Engineer: Which surface of the target does this binder cover?

Analyst: A mostly helical face of the cell division protein SepF from Cyanobium, with a hydrophobic center and charged edges. The structures and binding changes discussed here are computed predictions, not observations.

Engineer: The target sequence is MQSPFGDWLPEVVVFHPIGFEDAQAIVEAVRELKTAVVHAGAMDRAEAQRLIDFVAGGVCAIDGQAECLDPLTFVFAPEVIALQRDRPAES

The starting minibinder, our first parent sequence, is PFSELSEADRKRILDVVRGFVERAGPEDEETRERKARILLRGLPKMFKNSSYTDDDLYLFAELITRR

Modelled complex:
């Protein structure tokens, strides 16, 4: 008897985007049931915000989850992955 | 949420949804409703702090509604 998911193994992909065009690959990863850790610290602040909002919208559209670690660092996970916060978020 | 957006942002989101669903060609009503629901769930989040070109919005729509 194999696992109910066959040989699927959960993956976490760490992204360091350098431009807005990288946003598509991040959303694709979550669509493929991978968890994406995104650090946009190399991007201009306005461009980082555009990328983050694009990805947050895409993940939200597919019932995924997002956690903000700081203004430039996010974790995006598909619905099937248990993403937990060790403390409740302020507001 | 969609209801908290400005009137202009809501109108633009609805225009994108309508245009994308209609441009997809003759699909059954269930498929059109699914695509609209997915887009209305995601697009308001995109507009929270940013603005986008029409090309960006159609890329977004294609990305999240494809199989």
């Amino acid at each position: 008897m194999q696992s109910p998911f066959g040989d699927w193994l959960p993956e976490v992909v760490v992204f360091h985007p350098i431009g807005f065009e990288d946003a598509q690959a991040i959303v694709e990863a979550v669509r493929e049931l991978k968890t994406a850790v995104v650090h946009a610290g190399a991007m201009d602040r306005a461009e980082a915000q555009r990328l983050i909002d694009f990805v947050a919208g895409g993940v939200c559209a597919i019932d995924g989850q997002a956690e903000c670690l700081d203004p430039l660092t996010f974790v995006f996970a598909p619905e099937v992955i248990a993403l937990q916060r060790d403390r409740p978020a302020e507001s | 949420p969609f209801s908290e957006l400005s009137e202009a942002d809501r109108k633009r989101i609805l225009d994108v949804v309508r245009g994308f669903v209609e441009r997809a060609g003759p699909e059954d009503e269930e498929t059109r409703e699914r695509k609209a629901r997915i887009l209305l769930r995601g697009l308001p989040k995109m507009f929270k702090n940013s603005s986008y070109t029409d090309d960006d919005l159609y890329l977004f729509a294609e990305l999240i509604t494809r199989r």

The first trial swaps the binder's lysine 45 to asparagine, methionine 46 to asparagine, leucine 63 to methionine and arginine 66 to asparagine. What happens?

Analyst: Lys45 lies against target Ala56 and Gly57, Met46 against Phe54, and Leu63 against Gln24, Val27, Glu28 and Phe54, while Arg66 forms a salt bridge with target Glu28. The result is a large predicted loss, with no reliable placement of the binder. Shedding nonpolar surface and a charge pair together may explain it.

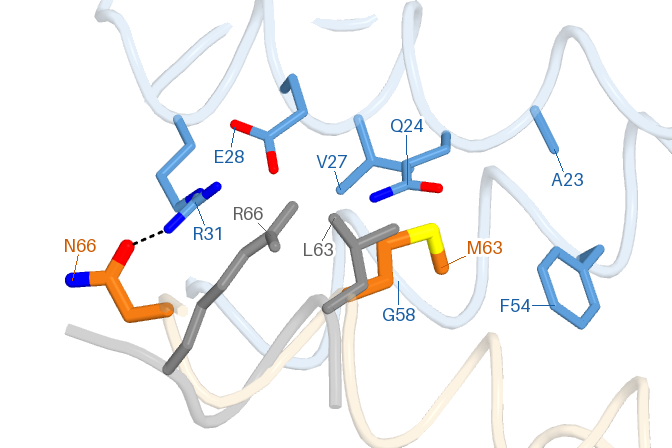
Leucine 63 to methionine and arginine 66 to asparagine near target Val27 and Glu28, with old side chains gray, new ones orange and target residues blue. Dashes in these pictures mark polar contacts in a single prediction; the text counts only contacts that most of the models share.

Engineer: What about phenylalanine 60 to valine with leucine 63 to isoleucine?

Analyst: Both sit in the binder's third helix, where Phe60 covers target Phe54, Gly57 and Gly58 beside Leu63's patch. The pair is computed to be strongly unfavorable, leaving the complex uncertain. Glycines expose flat backbone that a ring can cover but valine probably cannot reach.

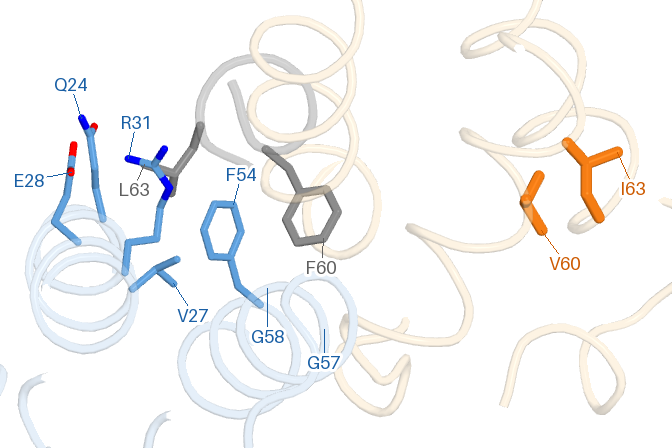
Phenylalanine 60 to valine and leucine 63 to isoleucine, overlaid on the parent pose near target Val27 and Phe54.

Engineer: And arginine 41 to leucine with lysine 45 to methionine, in the second helix?

Analyst: Near Lys45's patch, Arg41 touches target Cys60, hydrogen-bonds to Ala61's backbone and pairs with Asp63. This is predicted to be harmful. Met45 adds target Cys60, but Leu41 only grazes the surface, so the missing polar bonds are a likely cost.

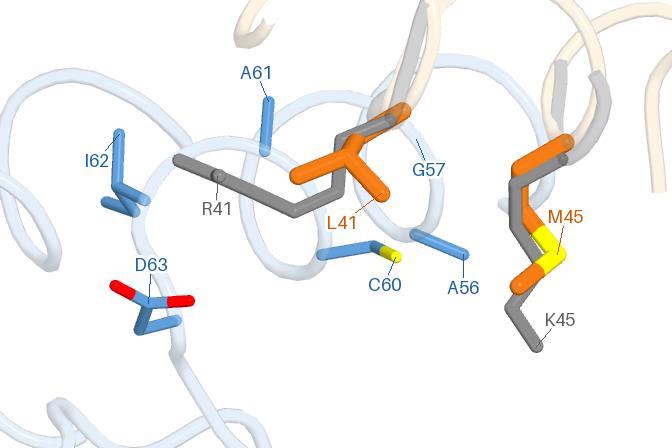
Arginine 41 to leucine and lysine 45 to methionine near target Cys60 and Asp63.

Engineer: Phenylalanine 47 to leucine with leucine 63 to isoleucine?

Analyst: Phe47 has no lasting target contact, while Leu63 spans target Gln24, Val27, Glu28 and Phe54. This is a predicted gain and becomes the parent sequence. Ile63 keeps all but Glu28, Leu47 stays off the interface, and binder Leu59 reaches target Phe54. The contacts don't clearly explain the gain, but tolerance of Ile63 points to Val60 as the earlier problem.

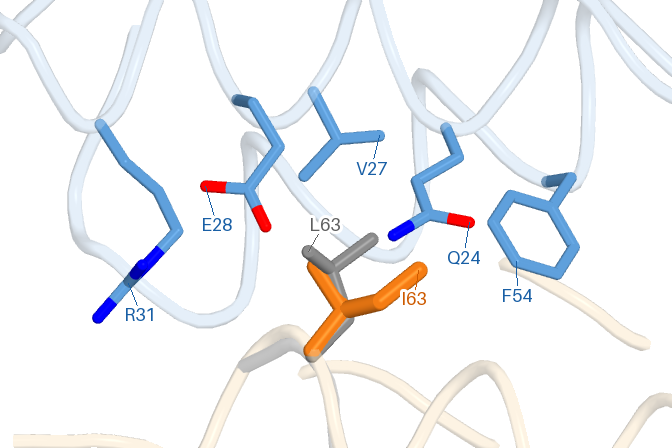
Leucine 63 to isoleucine near target Gln24, Val27 and Phe54.

Engineer: Isoleucine 38 to lysine, lysine 45 to arginine, methionine 46 to leucine and phenylalanine 60 to valine?

Analyst: Ile38 skims target Ala61, Lys45 now reaches Cys60 too, and Met46 and Phe60 share target Phe54. A large predicted loss follows, without a dependable binding position. Val60 is again suspect, though not isolated.

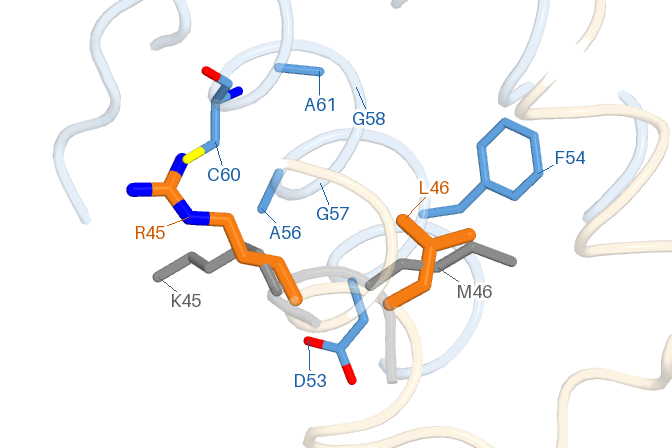
Lysine 45 to arginine and methionine 46 to leucine, overlaid on the parent pose near target Phe54 and Gly57.

Engineer: How about isoleucine 38 to tryptophan, isoleucine 64 to tyrosine, arginine 66 to glutamine and arginine 67 to tryptophan?

Analyst: Ile64 rests on target Gly58 and Ala61, Arg66 pairs with target Glu28, and the other two hardly make contact. The set is predicted to be very harmful, and no convincing complex emerges. Bulky rings may crowd the shallow surface, and glutamine cannot form a salt bridge.

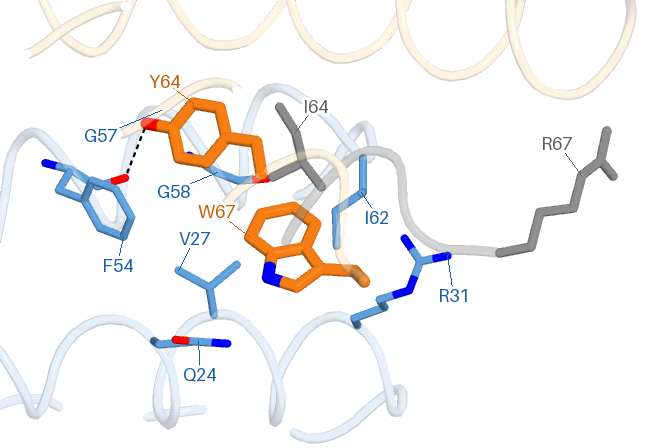
Isoleucine 64 to tyrosine and arginine 67 to tryptophan near target Arg31 and Gly58.

Engineer: Glycine 42 to valine, serine 50 to aspartate, tyrosine 52 to tryptophan and aspartate 56 to lysine?

Analyst: Gly42 skims target Gly57 and Ala61, and Ser50 hydrogen-bonds to target Asp53. Tyr52 nestles among target Phe20, Arg50 and Phe54, and Asp56 pairs with that arginine. This is computed to be highly unfavorable, with the binder's position unresolved. Like charges would meet at target Asp53 and Arg50, and the larger side chains may clash.

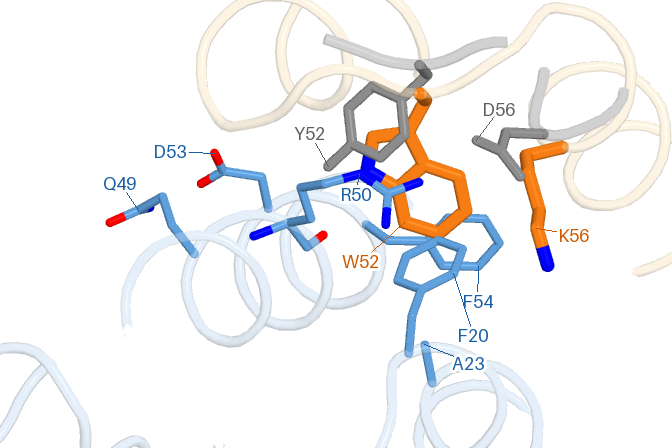
Tyrosine 52 to tryptophan and aspartate 56 to lysine, overlaid on the parent pose near target Phe20 and Arg50.

Engineer: Arginine 41 to lysine, lysine 45 to valine, tyrosine 52 to phenylalanine and aspartate 56 to glutamate?

Analyst: Arg41 and Asp56 supply salt bridges, Lys45 covers target Ala56, Gly57 and Cys60, and Tyr52 hydrogen-bonds to the backbone of target Arg50 and Phe54. The combination is predicted to be helpful, and all four swaps enter the parent sequence. Both bridges survive, and Val45 and Phe52 keep their predecessors' packing, although the backbone bonds from positions 41 and 52 go. Burying less polar side chains may help, but no single swap can claim the credit.

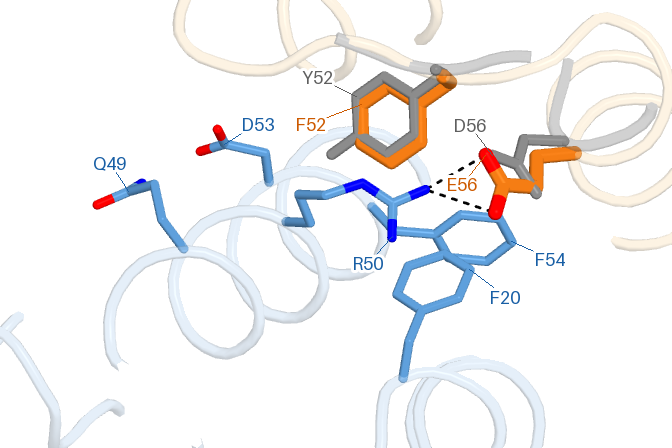
Tyrosine 52 to phenylalanine and aspartate 56 to glutamate near target Phe20 and Arg50.

Engineer: Phenylalanine 52 to leucine with phenylalanine 60 to tyrosine?

Analyst: Both rings touch target Phe54, with Phe52 also on Phe20 and Arg50, and Phe60 on the glycines. The predicted loss is large. Leu52 loses steady contact and Tyr60 leaves the glycines for target Phe20, suggesting a disrupted aromatic cluster.

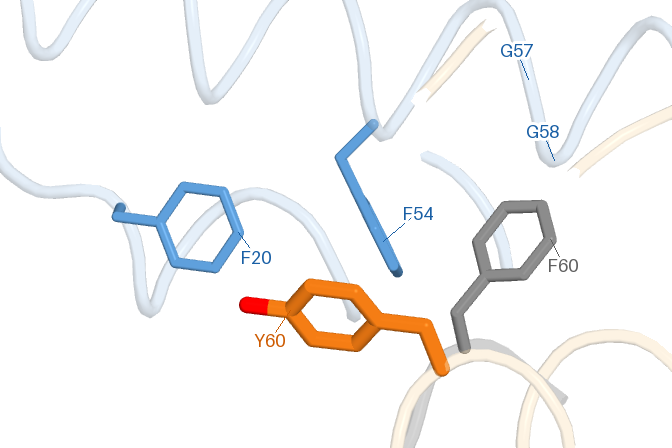
Phenylalanine 60 to tyrosine near target Phe20, Phe54 and Gly57.

Engineer: Asparagine 49 to proline, serine 51 to leucine, leucine 59 to lysine and phenylalanine 60 to tyrosine?

Analyst: Asn49 and Leu59 only brush the target, Ser51's backbone bonds to target Arg50, and Phe60 covers the glycines. These swaps are predicted to be very harmful. Yet Leu51 keeps the bond, and Tyr60 keeps its packing while hydrogen-bonding to target Gly57 and Gly58. The contacts leave this unexplained.

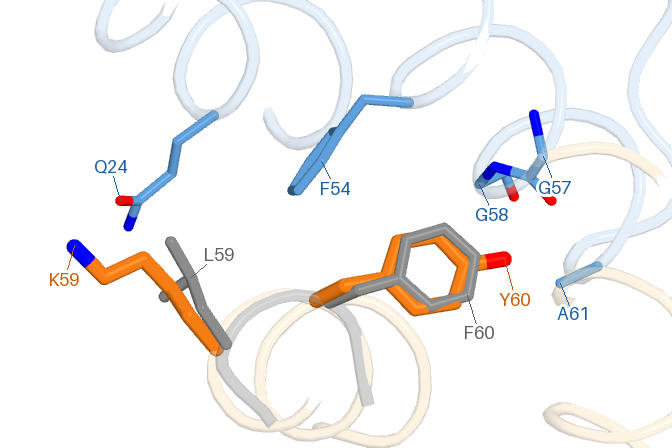
Phenylalanine 60 to tyrosine and leucine 59 to lysine near target Gln24, Gly57 and Gly58.

Engineer: Phenylalanine 52 to isoleucine with glutamate 56 to aspartate?

Analyst: Both residues contact target Phe20 and Arg50, and Phe52 also meets Phe54. The outcome is a large predicted loss. Asp56 preserves the packing and salt bridge, whereas Ile52 merely grazes target Arg50, so the missing ring is the likelier cause.

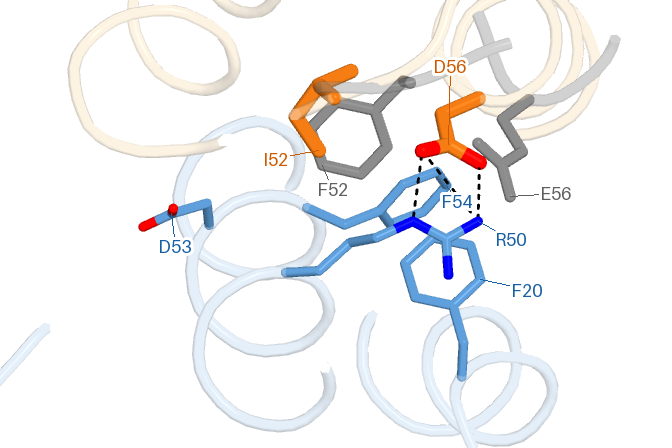
Phenylalanine 52 to isoleucine and glutamate 56 to aspartate near target Phe20 and Arg50.

Engineer: Lysine 41 to tyrosine, leucine 59 to isoleucine, phenylalanine 60 to leucine and isoleucine 63 to alanine?

Analyst: Lys41 pairs with target Asp63, Leu59 skims Gln24, and Phe60 and Ile63 cover the hydrophobic center. This is computed to be strongly unfavorable. Ile59 settles against target Gln24, but Tyr41 disengages, Leu60 trades Gly57 for Val27, and Ala63 retains only Val27. Thinner packing and the broken bridge probably add up.

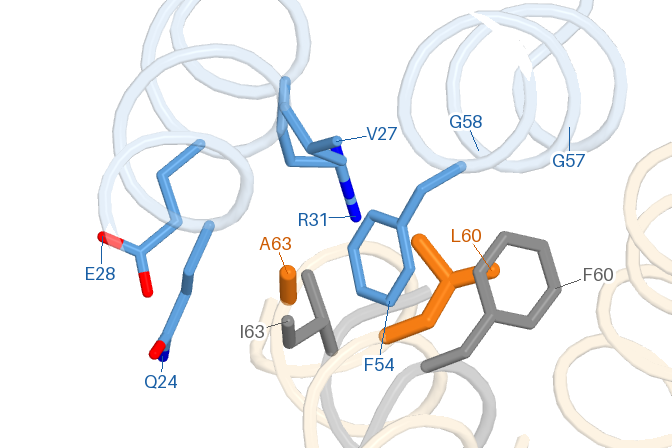
Isoleucine 63 to alanine and phenylalanine 60 to leucine near target Val27 and Phe54.

Engineer: Methionine 46 to isoleucine, phenylalanine 52 to histidine, isoleucine 63 to valine and arginine 67 to methionine?

Analyst: The first three all touch target Phe54, while Arg67 brushes Arg31. They bring a predicted loss. Ile46 holds its contact and Met67 reaches target Arg31 and Ile62, but His52 and Val63 both leave Phe54, which may outweigh that addition.

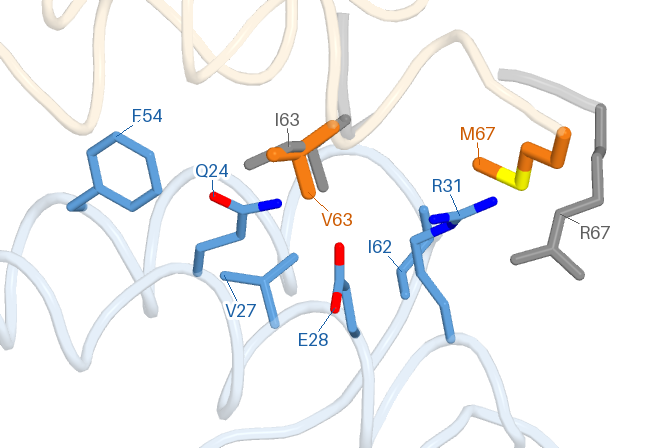
Isoleucine 63 to valine and arginine 67 to methionine near target Arg31, Phe54 and Ile62.

Engineer: Serine 50 to threonine, serine 51 to leucine, glutamate 56 to aspartate and leucine 59 to tyrosine?

Analyst: The loop serines hold target Arg50 and Asp53, Glu56 meets Phe20 and Arg50, and Leu59 skims Gln24. The set is computed to be unfavorable. Thr50 still bonds to target Asp53, and Tyr59 engages Gln24 and Phe54. However, Leu51 loses its backbone bond, Asp56 leaves target Phe20 and binder Phe52 leaves Phe54, suggesting the loop sits less well.

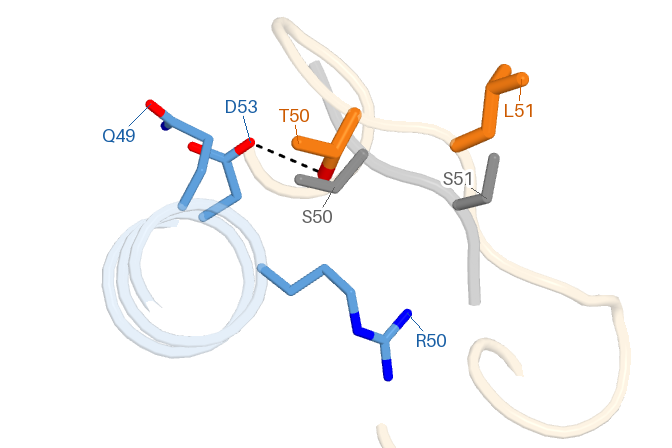
Serine 50 to threonine and serine 51 to leucine near target Arg50 and Asp53.

Engineer: Phenylalanine 52 to leucine with glutamate 56 to lysine?

Analyst: Phe52 touches target Phe20, Arg50 and Phe54, and Glu56 pairs with that arginine. This is predicted to be harmful. Leu52 keeps only target Arg50, and Lys56 only Phe20. Lost ring packing and the reversed charge could both contribute.

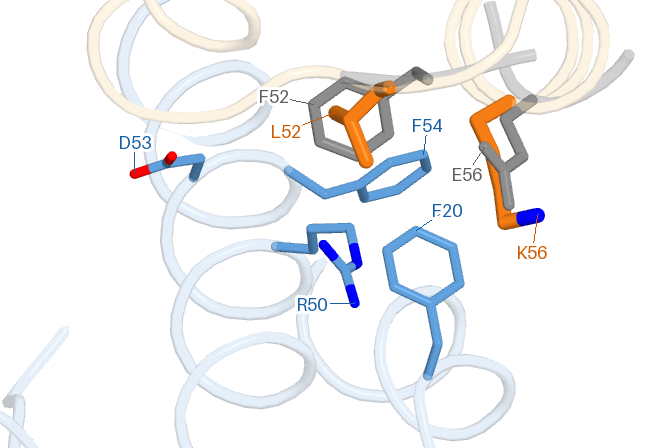
Phenylalanine 52 to leucine and glutamate 56 to lysine near target Phe20 and Arg50.

Engineer: Glycine 42 to asparagine with phenylalanine 52 to aspartate?

Analyst: Gly42 faces target Gly57 and Ala61, and Phe52 sits in the aromatic cluster. A large predicted loss results, with no trustworthy pose. Aspartate would put charge among nonpolar rings, and position 42 may lack room for a side chain.

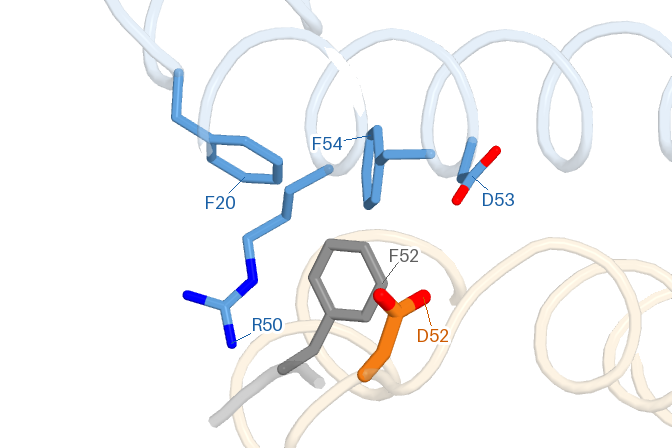
Phenylalanine 52 to aspartate near target Phe20, Arg50 and Phe54.

Engineer: Glutamate 56 to arginine, phenylalanine 60 to methionine, isoleucine 63 to lysine and arginine 66 to glutamate?

Analyst: Glu56 and Arg66 pair with target Arg50 and Glu28, flanking the central packing of Phe60 and Ile63. This is computed to be very unfavorable. Both bridges vanish, Met60 keeps only target Phe54, and Lys63 scarcely reaches the surface. Center and edges probably weaken together.

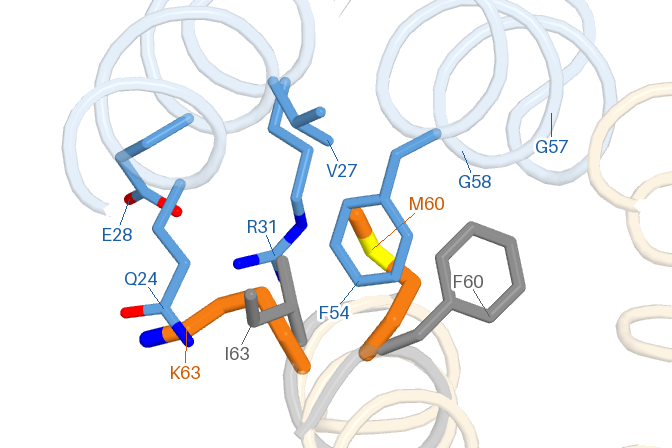
Isoleucine 63 to lysine and phenylalanine 60 to methionine near target Val27 and Phe54.

Engineer: Methionine 46 to lysine with isoleucine 64 to histidine?

Analyst: Met46 leans on target Phe54, and Ile64 on Gly58 and Ala61. The predicted loss is large, and the binder finds no reliable position. Polar groups likely suit these nonpolar spots poorly.

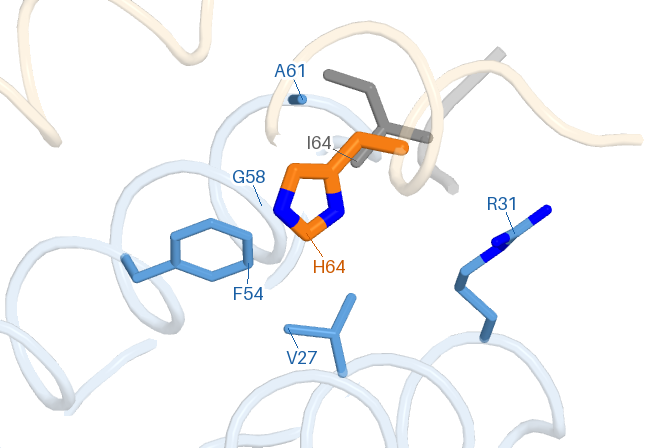
Isoleucine 64 to histidine near target Gly58 and Ala61.

Engineer: Which design comes out best overall?

Analyst: The parent sequence from the eighth trial, carrying Lys41, Val45, Leu47, Phe52, Glu56 and Ile63. It is a predicted gain over the start, with a confidently modelled interface: PFSELSEADRKRILDVVRGFVERAGPEDEETRERKARILLKGLPVMLKNSSFTDDELYLFAEIITRR

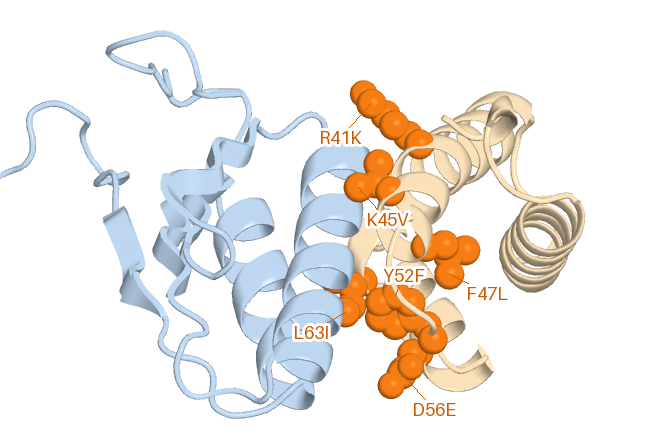
The final complex, with the target pale blue, the binder pale orange and side chains that differ from the start as orange spheres.

Engineer: So what does this target want from a binder?

Analyst: The predictions favor nonpolar cover around target Phe54, supplied by the binder's Met46, Phe52, Phe60 and Ile63. Val45 and Ile64 extend it over the small target residues from Ala56 to Ala61. At the edges, they favor positive side chains at binder positions 41 and 66, facing target Asp63 and Glu28, an acid at 56 facing target Arg50, and a small hydrogen-bonding residue at 50 facing target Asp53.

Because the swaps come in groups, the cautions are inferences. The predictions argue against shrinking the rings at binder positions 52 and 60, enlarging Gly42, putting polar groups at 46, 63 or 64, and reversing the edge charges.